# Binder design against a helix-turn-helix transcriptional regulator

The target is a helix-turn-helix transcriptional regulator from Enterobacteriaceae.

Target sequence: MDSYKIAYLLSRIHEIEPLVYSLSVSTDITFTEKIKKIIESDLSRNWKLMDLRDILHMSEVSIRKKLEKENNNFNALVLDIRMHHAAKMITSTEKHINSIAYDVGYTSTSYFIRNFKSYFGITPKQFSLKVKRNN

Starting binder: SEVIEDYRFFLNVMAKFFKITVPRGGYEKIEEIIEEYARVEDPEEALELLRALAELMRRVYERAKRERPGSELEEYAEVLYEIGKRLYERLSQ

Here is the predicted structure of the unmutated complex.
């Protein structure tokens, strides 16, 4: 066992903690955060860029460009939000996978399963088995 | 091994959540550190690091809950803490 190596890695946690916190605070007022809150207000909706155009009174081009300045794009952002909320629901609730898929904006459970697997590397069922309490 | 698989699974989930909540420049540094953690192959070391990383998420969650209630950081830290805690509890039995 390499105790020197593990002690070094444990010490790196002191670097991660303040970094994560301070950097996350700096994103609170970003355009990405604004879009995220809009999407999350109606998570099951089939969000399109034109919906944001109408809500924000901005052209689709302007929305796309502002997201690009923050190294984001609309489709990737929606996918991230849906997958993070799905993972939270699997971890925190007893909802069936088809209900979770609907709640995060999918009309096809099989399409949801494929996207989830592509995103996290395992299926929602496999994820659930890893994170559920053993009773 | 199951310990190594679940440890790397947790690291991947953690990286996915940090990608959206941390600015690009800061994320590159965090990603570099996560890649270093991913090279661990000793199950005993991986299990200890899993516990330490879950505890890190708990501390971040508790601070965000106090200072930034309702924030994305609070939400993501809570989820990551719960995942890490449950993995650790199951693997350490």
């Amino acid at each position: 066992m390499d105790s020197y190596k593990i002690a070094y890695l444990l010490s790196r946690i002191h670097e991660i903690e303040p970094l994560v916190y301070s950097l996350s605070v700096s994103t609170d007022i970003t355009f990405t955060e604004k879009i995220k809150k809009i999407i999350e207000s109606d998570l099951s909706r089939n969000w399109k860029l034109m919906d944001l155009r109408d809500i924000l009174h901005m052209s689709e081009v302007s929305i796309r460009k502002k997201l690009e300045k923050e190294n984001n794009n609309f489709n990737a952002l929606v996918l991230d939000i849906r997958m993070h909320h799905a993972a939270k629901m699997i971890t925190s609730t007893e909802k069936h996978i088809n209900s979770i898929a609907y709640d995060v904006g999918y009309t096809s459970t099989s399409y949801f399963i494929r996207n989830f697997k592509s995103y996290f590397g395992i299926t929602p069922k496999q994820f659930s088995l890893k994170v559920k309490r053993n009773n | 091994s199951e310990v190594i698989e679940d440890y790397r699974f947790f690291l991947n989930v953690m990286a996915k959540f940090f990608k959206i909540t941390v600015p690009r420049g800061g994320y590159e540094k965090i990603e570099e550190i996560i890649e270093e953690y991913a090279r661990v192959e000793d199950p005993e070391e991986a299990l200890e690091l899993l516990r330490a990383l879950a505890e890190l998420m708990r501390r971040v969650y508790e601070r965000a809950k106090r200072e930034r209630p309702g924030s994305e950081l609070e939400e993501y830290a809570e989820v990551l803490y719960e995942i890490g805690k449950r993995l650790y509890e199951r693997l350490s039995q």

All structures and effects on binding described here are computed predictions, not measurements.

## Around target Val20 and Tyr21

Q: How does the starting binder fare with Thr21Tyr, Arg63Val and Leu73Gln?

A: It ranks about the same, so the starting binder remains the parent sequence. Binder position 21 loses its backbone hydrogen bond to target Ser24, while binder Gln73 trades packing against target Tyr21 and Ser24 for a hydrogen bond to the target's Val20 backbone. Binder Val63 still meets target Tyr21. Gains and losses may cancel.

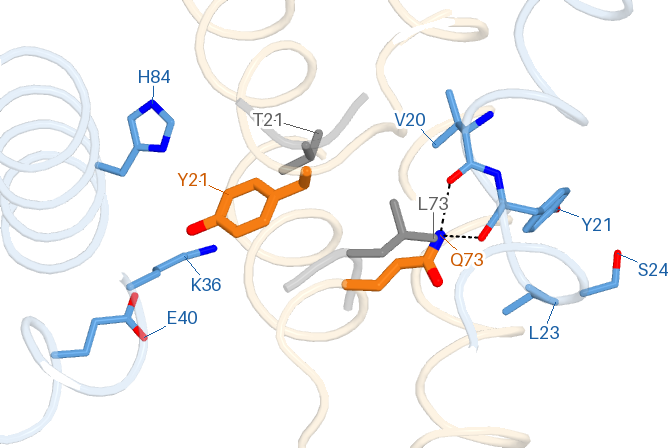
Leu73Gln and Thr21Tyr near target Val20, Ser24 and His84, with old side chains gray, new ones orange and target residues blue. Dashes in these pictures mark polar contacts in a single prediction; a bond that most other predictions lack is treated as absent in the text.

Q: What does Arg63Trp do alone?

A: It is predicted to be deleterious and is dropped. Tryptophan keeps the contact with target Tyr21 and adds Ser24 and Val25, but some packing disappears elsewhere. Those same losses occur in the previous design, so the contacts do not explain the decline.

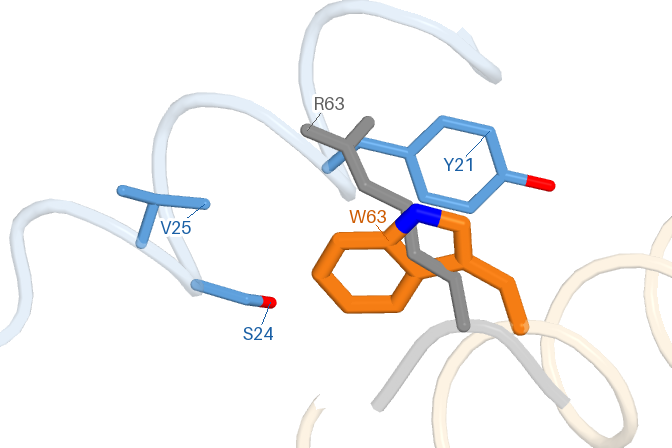
Arg63Trp beside target Tyr21, Ser24 and Val25.

Q: What follows from Ile20Phe, Val22Leu and Tyr37Leu?

A: This design ranks higher and becomes the parent sequence. Binder Phe20 keeps target Asp80 and His84 and also reaches Lys36 and Ile81. Binder Leu22 extends from target Leu23 to Val20 and Ser24. Binder Leu37 still lies against target Leu9, loses the hydrogen bond to its backbone, and exchanges Ile16 for Ile13. Fuller hydrophobic packing plausibly helps, though no single change can take the credit.

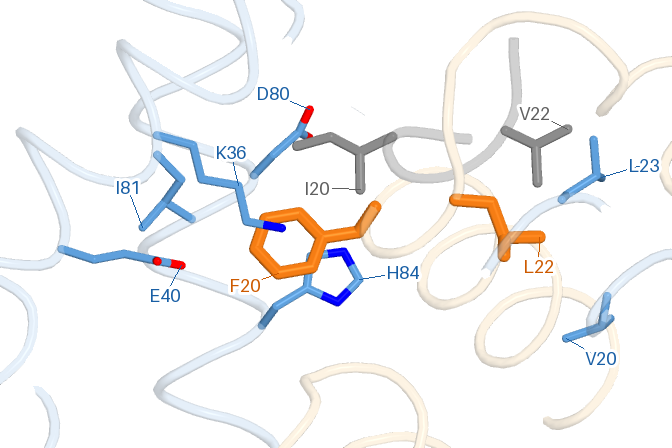
Ile20Phe and Val22Leu among target Val20, Leu23, Lys36, Ile81 and His84.

## The target's terminal regions

Q: Where does a design with Asn12Val, Arg63Phe and Arg86Ser rank?

A: It is about level with the parent sequence, which stays. Binder Val12 settles against target Phe120, and binder Phe63 retains target Tyr21. The short serine loses arginine's packing with target Val131 and Arg133, perhaps offsetting the new contact.

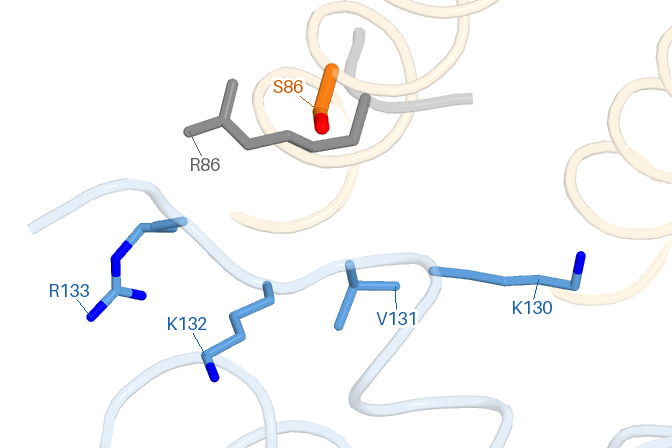
Arg86Ser near target Lys130, Val131 and Arg133.

Q: What is the effect of Phe9Val, Leu56Lys and Arg86Leu?

A: The design ranks lower and is discarded. Binder Val9 keeps target Ile122 but no longer reaches Phe127 or Lys130. Binder Lys56 gains a hydrogen bond to target His14 and a salt bridge to Glu17 but loses Ile16, while binder Leu86 retains target Val131 and Arg133. Lost nonpolar packing may outweigh the polar gains, although the changes are not separated.

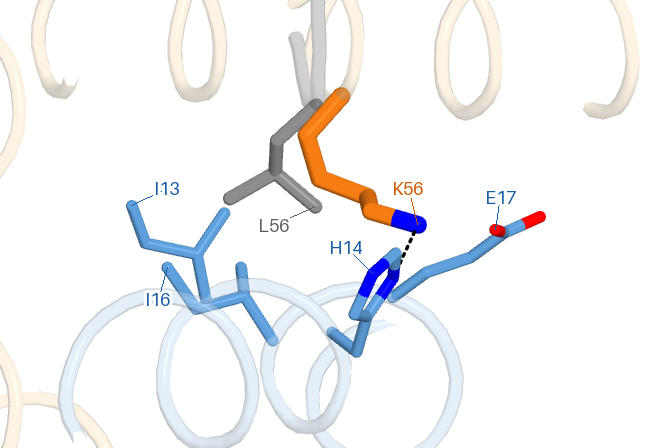
Leu56Lys beside target Ile13, His14, Ile16 and Glu17.

Q: How do Asn12Leu, Ile33Val and Glu75Met fare together?

A: They are predicted to be neutral and are not kept. Binder Leu12 rests on target Phe120, and binder Val33 preserves contact with target Arg12 and Ile16. Binder Met75 replaces a salt bridge to target Lys88 with packing against His85 and Lys88, so the set may amount to an even trade.

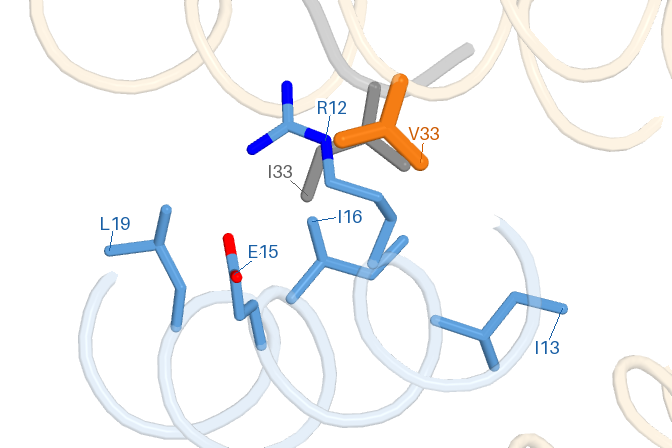
Ile33Val near target Arg12, Ile16 and Leu19.

## Around target His84 and the flanking patches

Q: What happens with Phe20Tyr, Leu37Met and Glu45Lys?

A: The ranking hardly moves, and the parent sequence stands. Binder Tyr20 keeps all of phenylalanine's packing partners, suggesting that either ring fits, and its backbone hydrogen-bonds to target Lys36. Binder Met37 loses target Leu9, while binder Lys45 gains hydrogen bonds to the target backbone at Asp2 and Tyr4.

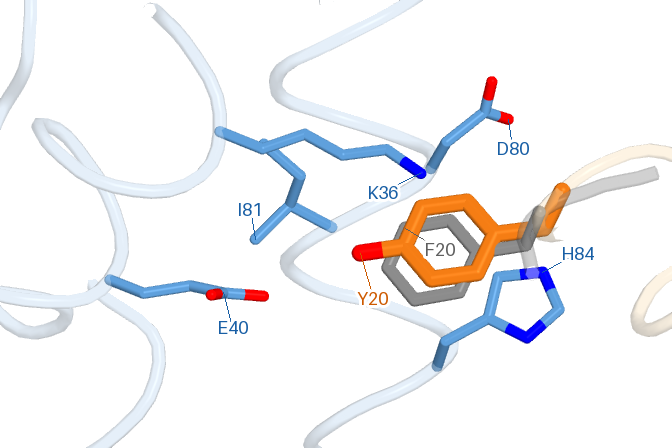
Phe20Tyr among target Lys36, Asp80, Ile81 and His84.

Q: What does the charge reversal Arg24Glu do?

A: It is predicted to be neutral and is not adopted. This binder loop residue loses its packing and hydrogen bond with target Glu70 but still touches Asn71. Neither side chain forms a salt bridge, which may explain the indifference to charge.

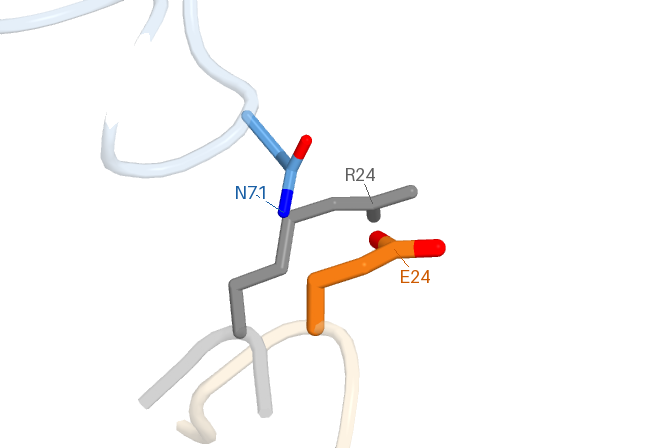
Arg24Glu near target Asn71, with the old binder laid onto the new pose.

Q: How does Val79Leu compare with the parent sequence?

A: The two rank alike, so valine stays. Both side chains lie against target Lys88 and Thr91 from the binder's fourth helix, and leucine's extra carbon finds no new partner.

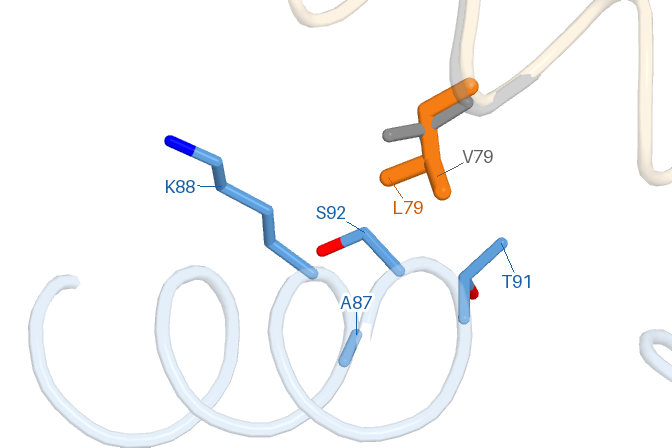
Val79Leu beside target Lys88 and Thr91.

Q: What comes of Asn12Ile alone?

A: The prediction is neutral, and asparagine remains. Asparagine only grazes target Tyr119 and Phe120, and isoleucine merely brushes Phe120. Together with the earlier valine and leucine designs, this suggests that binder position 12 contributes little.

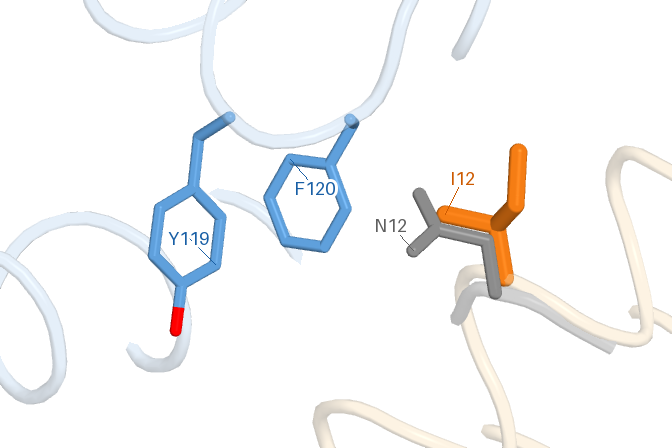
Asn12Ile near target Tyr119 and Phe120.

Q: How does the binder respond to Phe20Asn?

A: It ranks lower, so phenylalanine is retained. Asparagine hydrogen-bonds to target Lys36 through both side chain and backbone, but packs only against His84, giving up the ring's packing with Lys36, Asp80 and Ile81. Hydrogen bonds apparently cannot replace that broad surface.

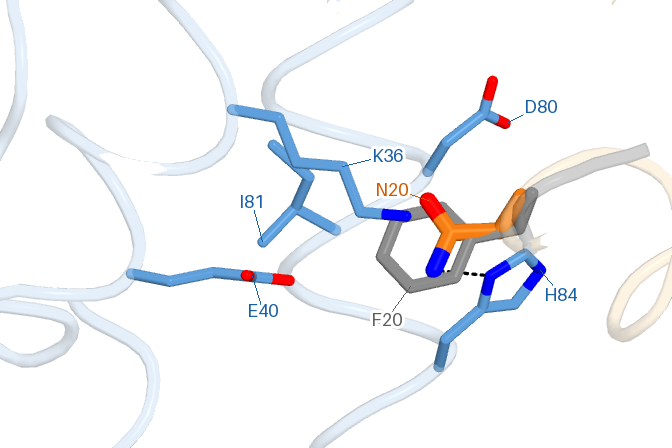
Phe20Asn among target Lys36, Asp80, Ile81 and His84.

## The binder's loops

Q: What is the result of Pro23Thr?

A: The rank is essentially unchanged, and proline stays. Threonine leaves target Leu23 and only skims Thr30, Thr32, Glu33 and Lys36, so proline's contact seems dispensable.

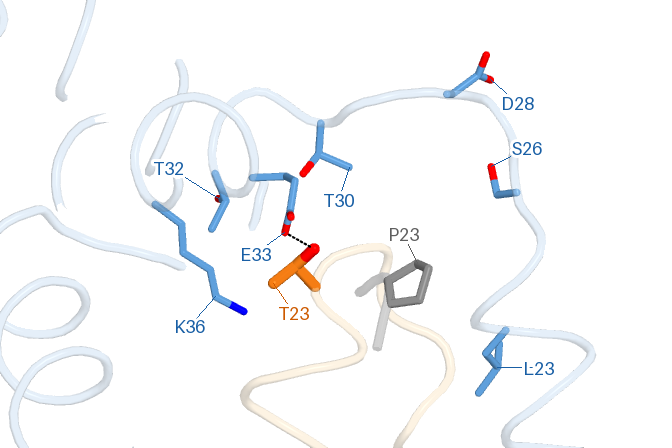
Pro23Thr near target Leu23, Thr30, Thr32 and Glu33.

Q: What about Pro23Val with Arg59Tyr and Arg68Tyr?

A: This combination is predicted to be deleterious and is set aside. Binder Val23 has no stable target partner, and binder Tyr59 touches target Glu17 without arginine's salt bridge, though binder Arg63 now forms one. Binder Tyr68 lies against target Tyr21 and Val25 but loses the hydrogen bond to the Ser24 backbone. The arginines' polar contacts may matter, but no change is isolated.

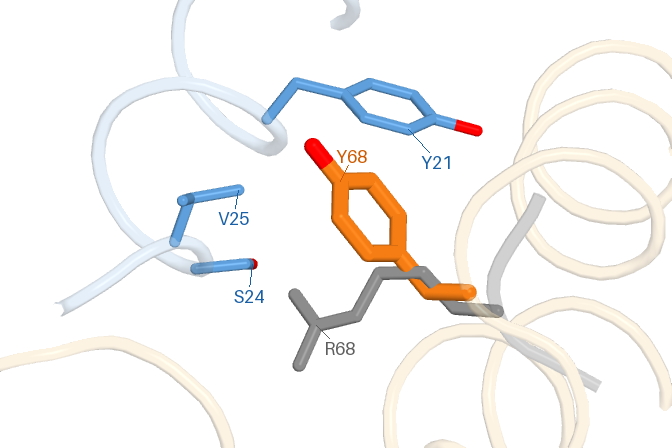
Arg68Tyr beside target Tyr21, Ser24 and Val25.

## Along the binder's helices

Q: Where do Phe18Tyr, Glu45Ile and Glu48Ile place the design?

A: It ranks below the parent sequence, which is kept. Binder Tyr18 holds target Val20 but loses Ile16. Binder Ile45 still meets target Met1 and Ile6, and binder position 48 remains peripheral. A hydroxyl may suit the nonpolar patch poorly, or removing the glutamates may be costly; the contacts cannot settle which.

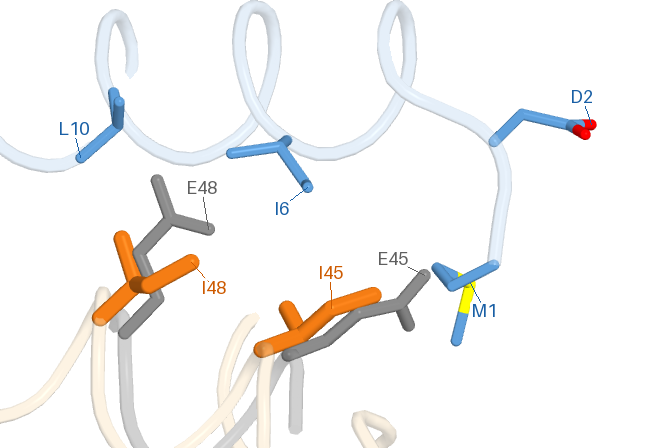
Glu45Ile and Glu48Ile near target Met1, Asp2, Ile6 and Leu10.

Q: What does Phe9Glu do?

A: The design ranks far lower and is rejected. Like valine earlier, glutamate keeps target Ile122 but loses Phe127 and Lys130. It also puts a charge against a largely hydrophobic patch, which probably adds to the cost of removing the ring.

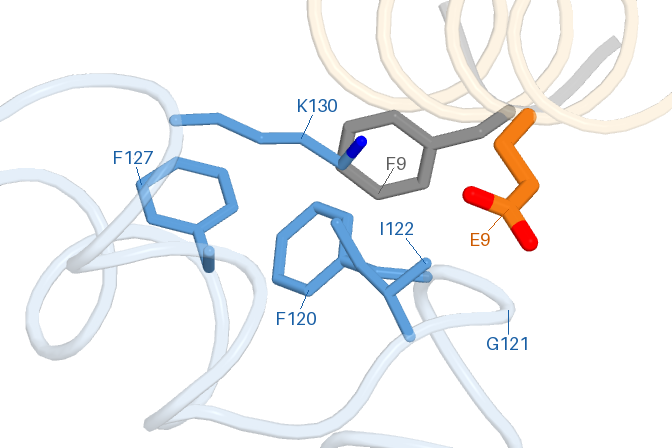
Phe9Glu among target Ile122, Phe127 and Lys130.

Q: What is the effect of Glu72Arg?

A: It is predicted to be beneficial and joins the parent sequence. Binder Glu72 pairs with target Lys36 but sits close to the like charges of Glu33 and Glu40. Arginine forms salt bridges with both glutamates and packs along Lys36 despite their shared positive charge. A cation appears to suit this mostly acidic patch better.

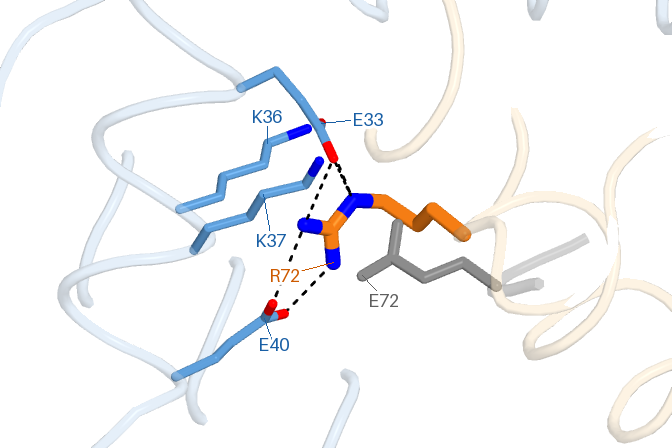
Glu72Arg beside target Glu33, Lys36 and Glu40.

## The whole interface

The best design carries Ile20Phe, Val22Leu, Tyr37Leu and Glu72Arg. It ranks far higher than the starting binder, and its interface is confidently predicted.

Final binder: SEVIEDYRFFLNVMAKFFKFTLPRGGYEKIEEIIEELARVEDPEEALELLRALAELMRRVYERAKRERPGSRLEEYAEVLYEIGKRLYERLSQ

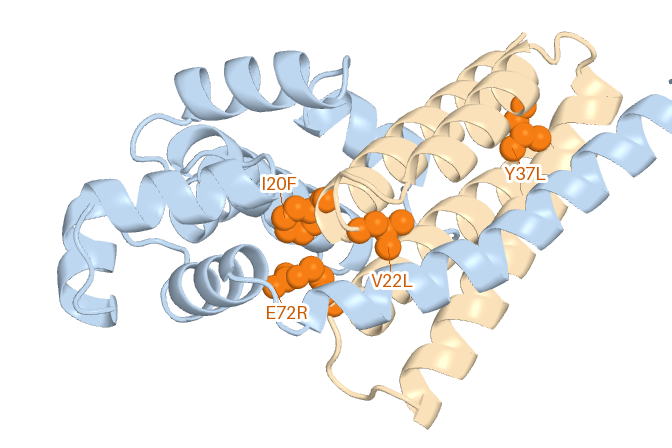
The final complex, with the target pale blue, the binder pale orange and the side chains that differ from the start as orange spheres.

The predictions favor aromatic side chains at two binder positions: 9, against target Ile122, Phe127 and Lys130, and 20, against target Lys36, Asp80, Ile81 and His84. They also favor a positive charge at binder position 72, facing target Glu33 and Glu40.

Evidence elsewhere comes from combined changes and is less certain. It supports leucines at binder positions 22 and 37, nonpolar Phe18 and Leu56 along the target's N-terminal helical stretch, and keeping binder Arg59 and Arg68. Binder positions 12, 24 and 79 tolerate the substitutions tried, without gain.

The predictions disfavor glutamate at binder position 9 most strongly, and also asparagine at 20 and tryptophan at 63. More broadly, they argue against giving up broad hydrophobic packing to gain a hydrogen bond.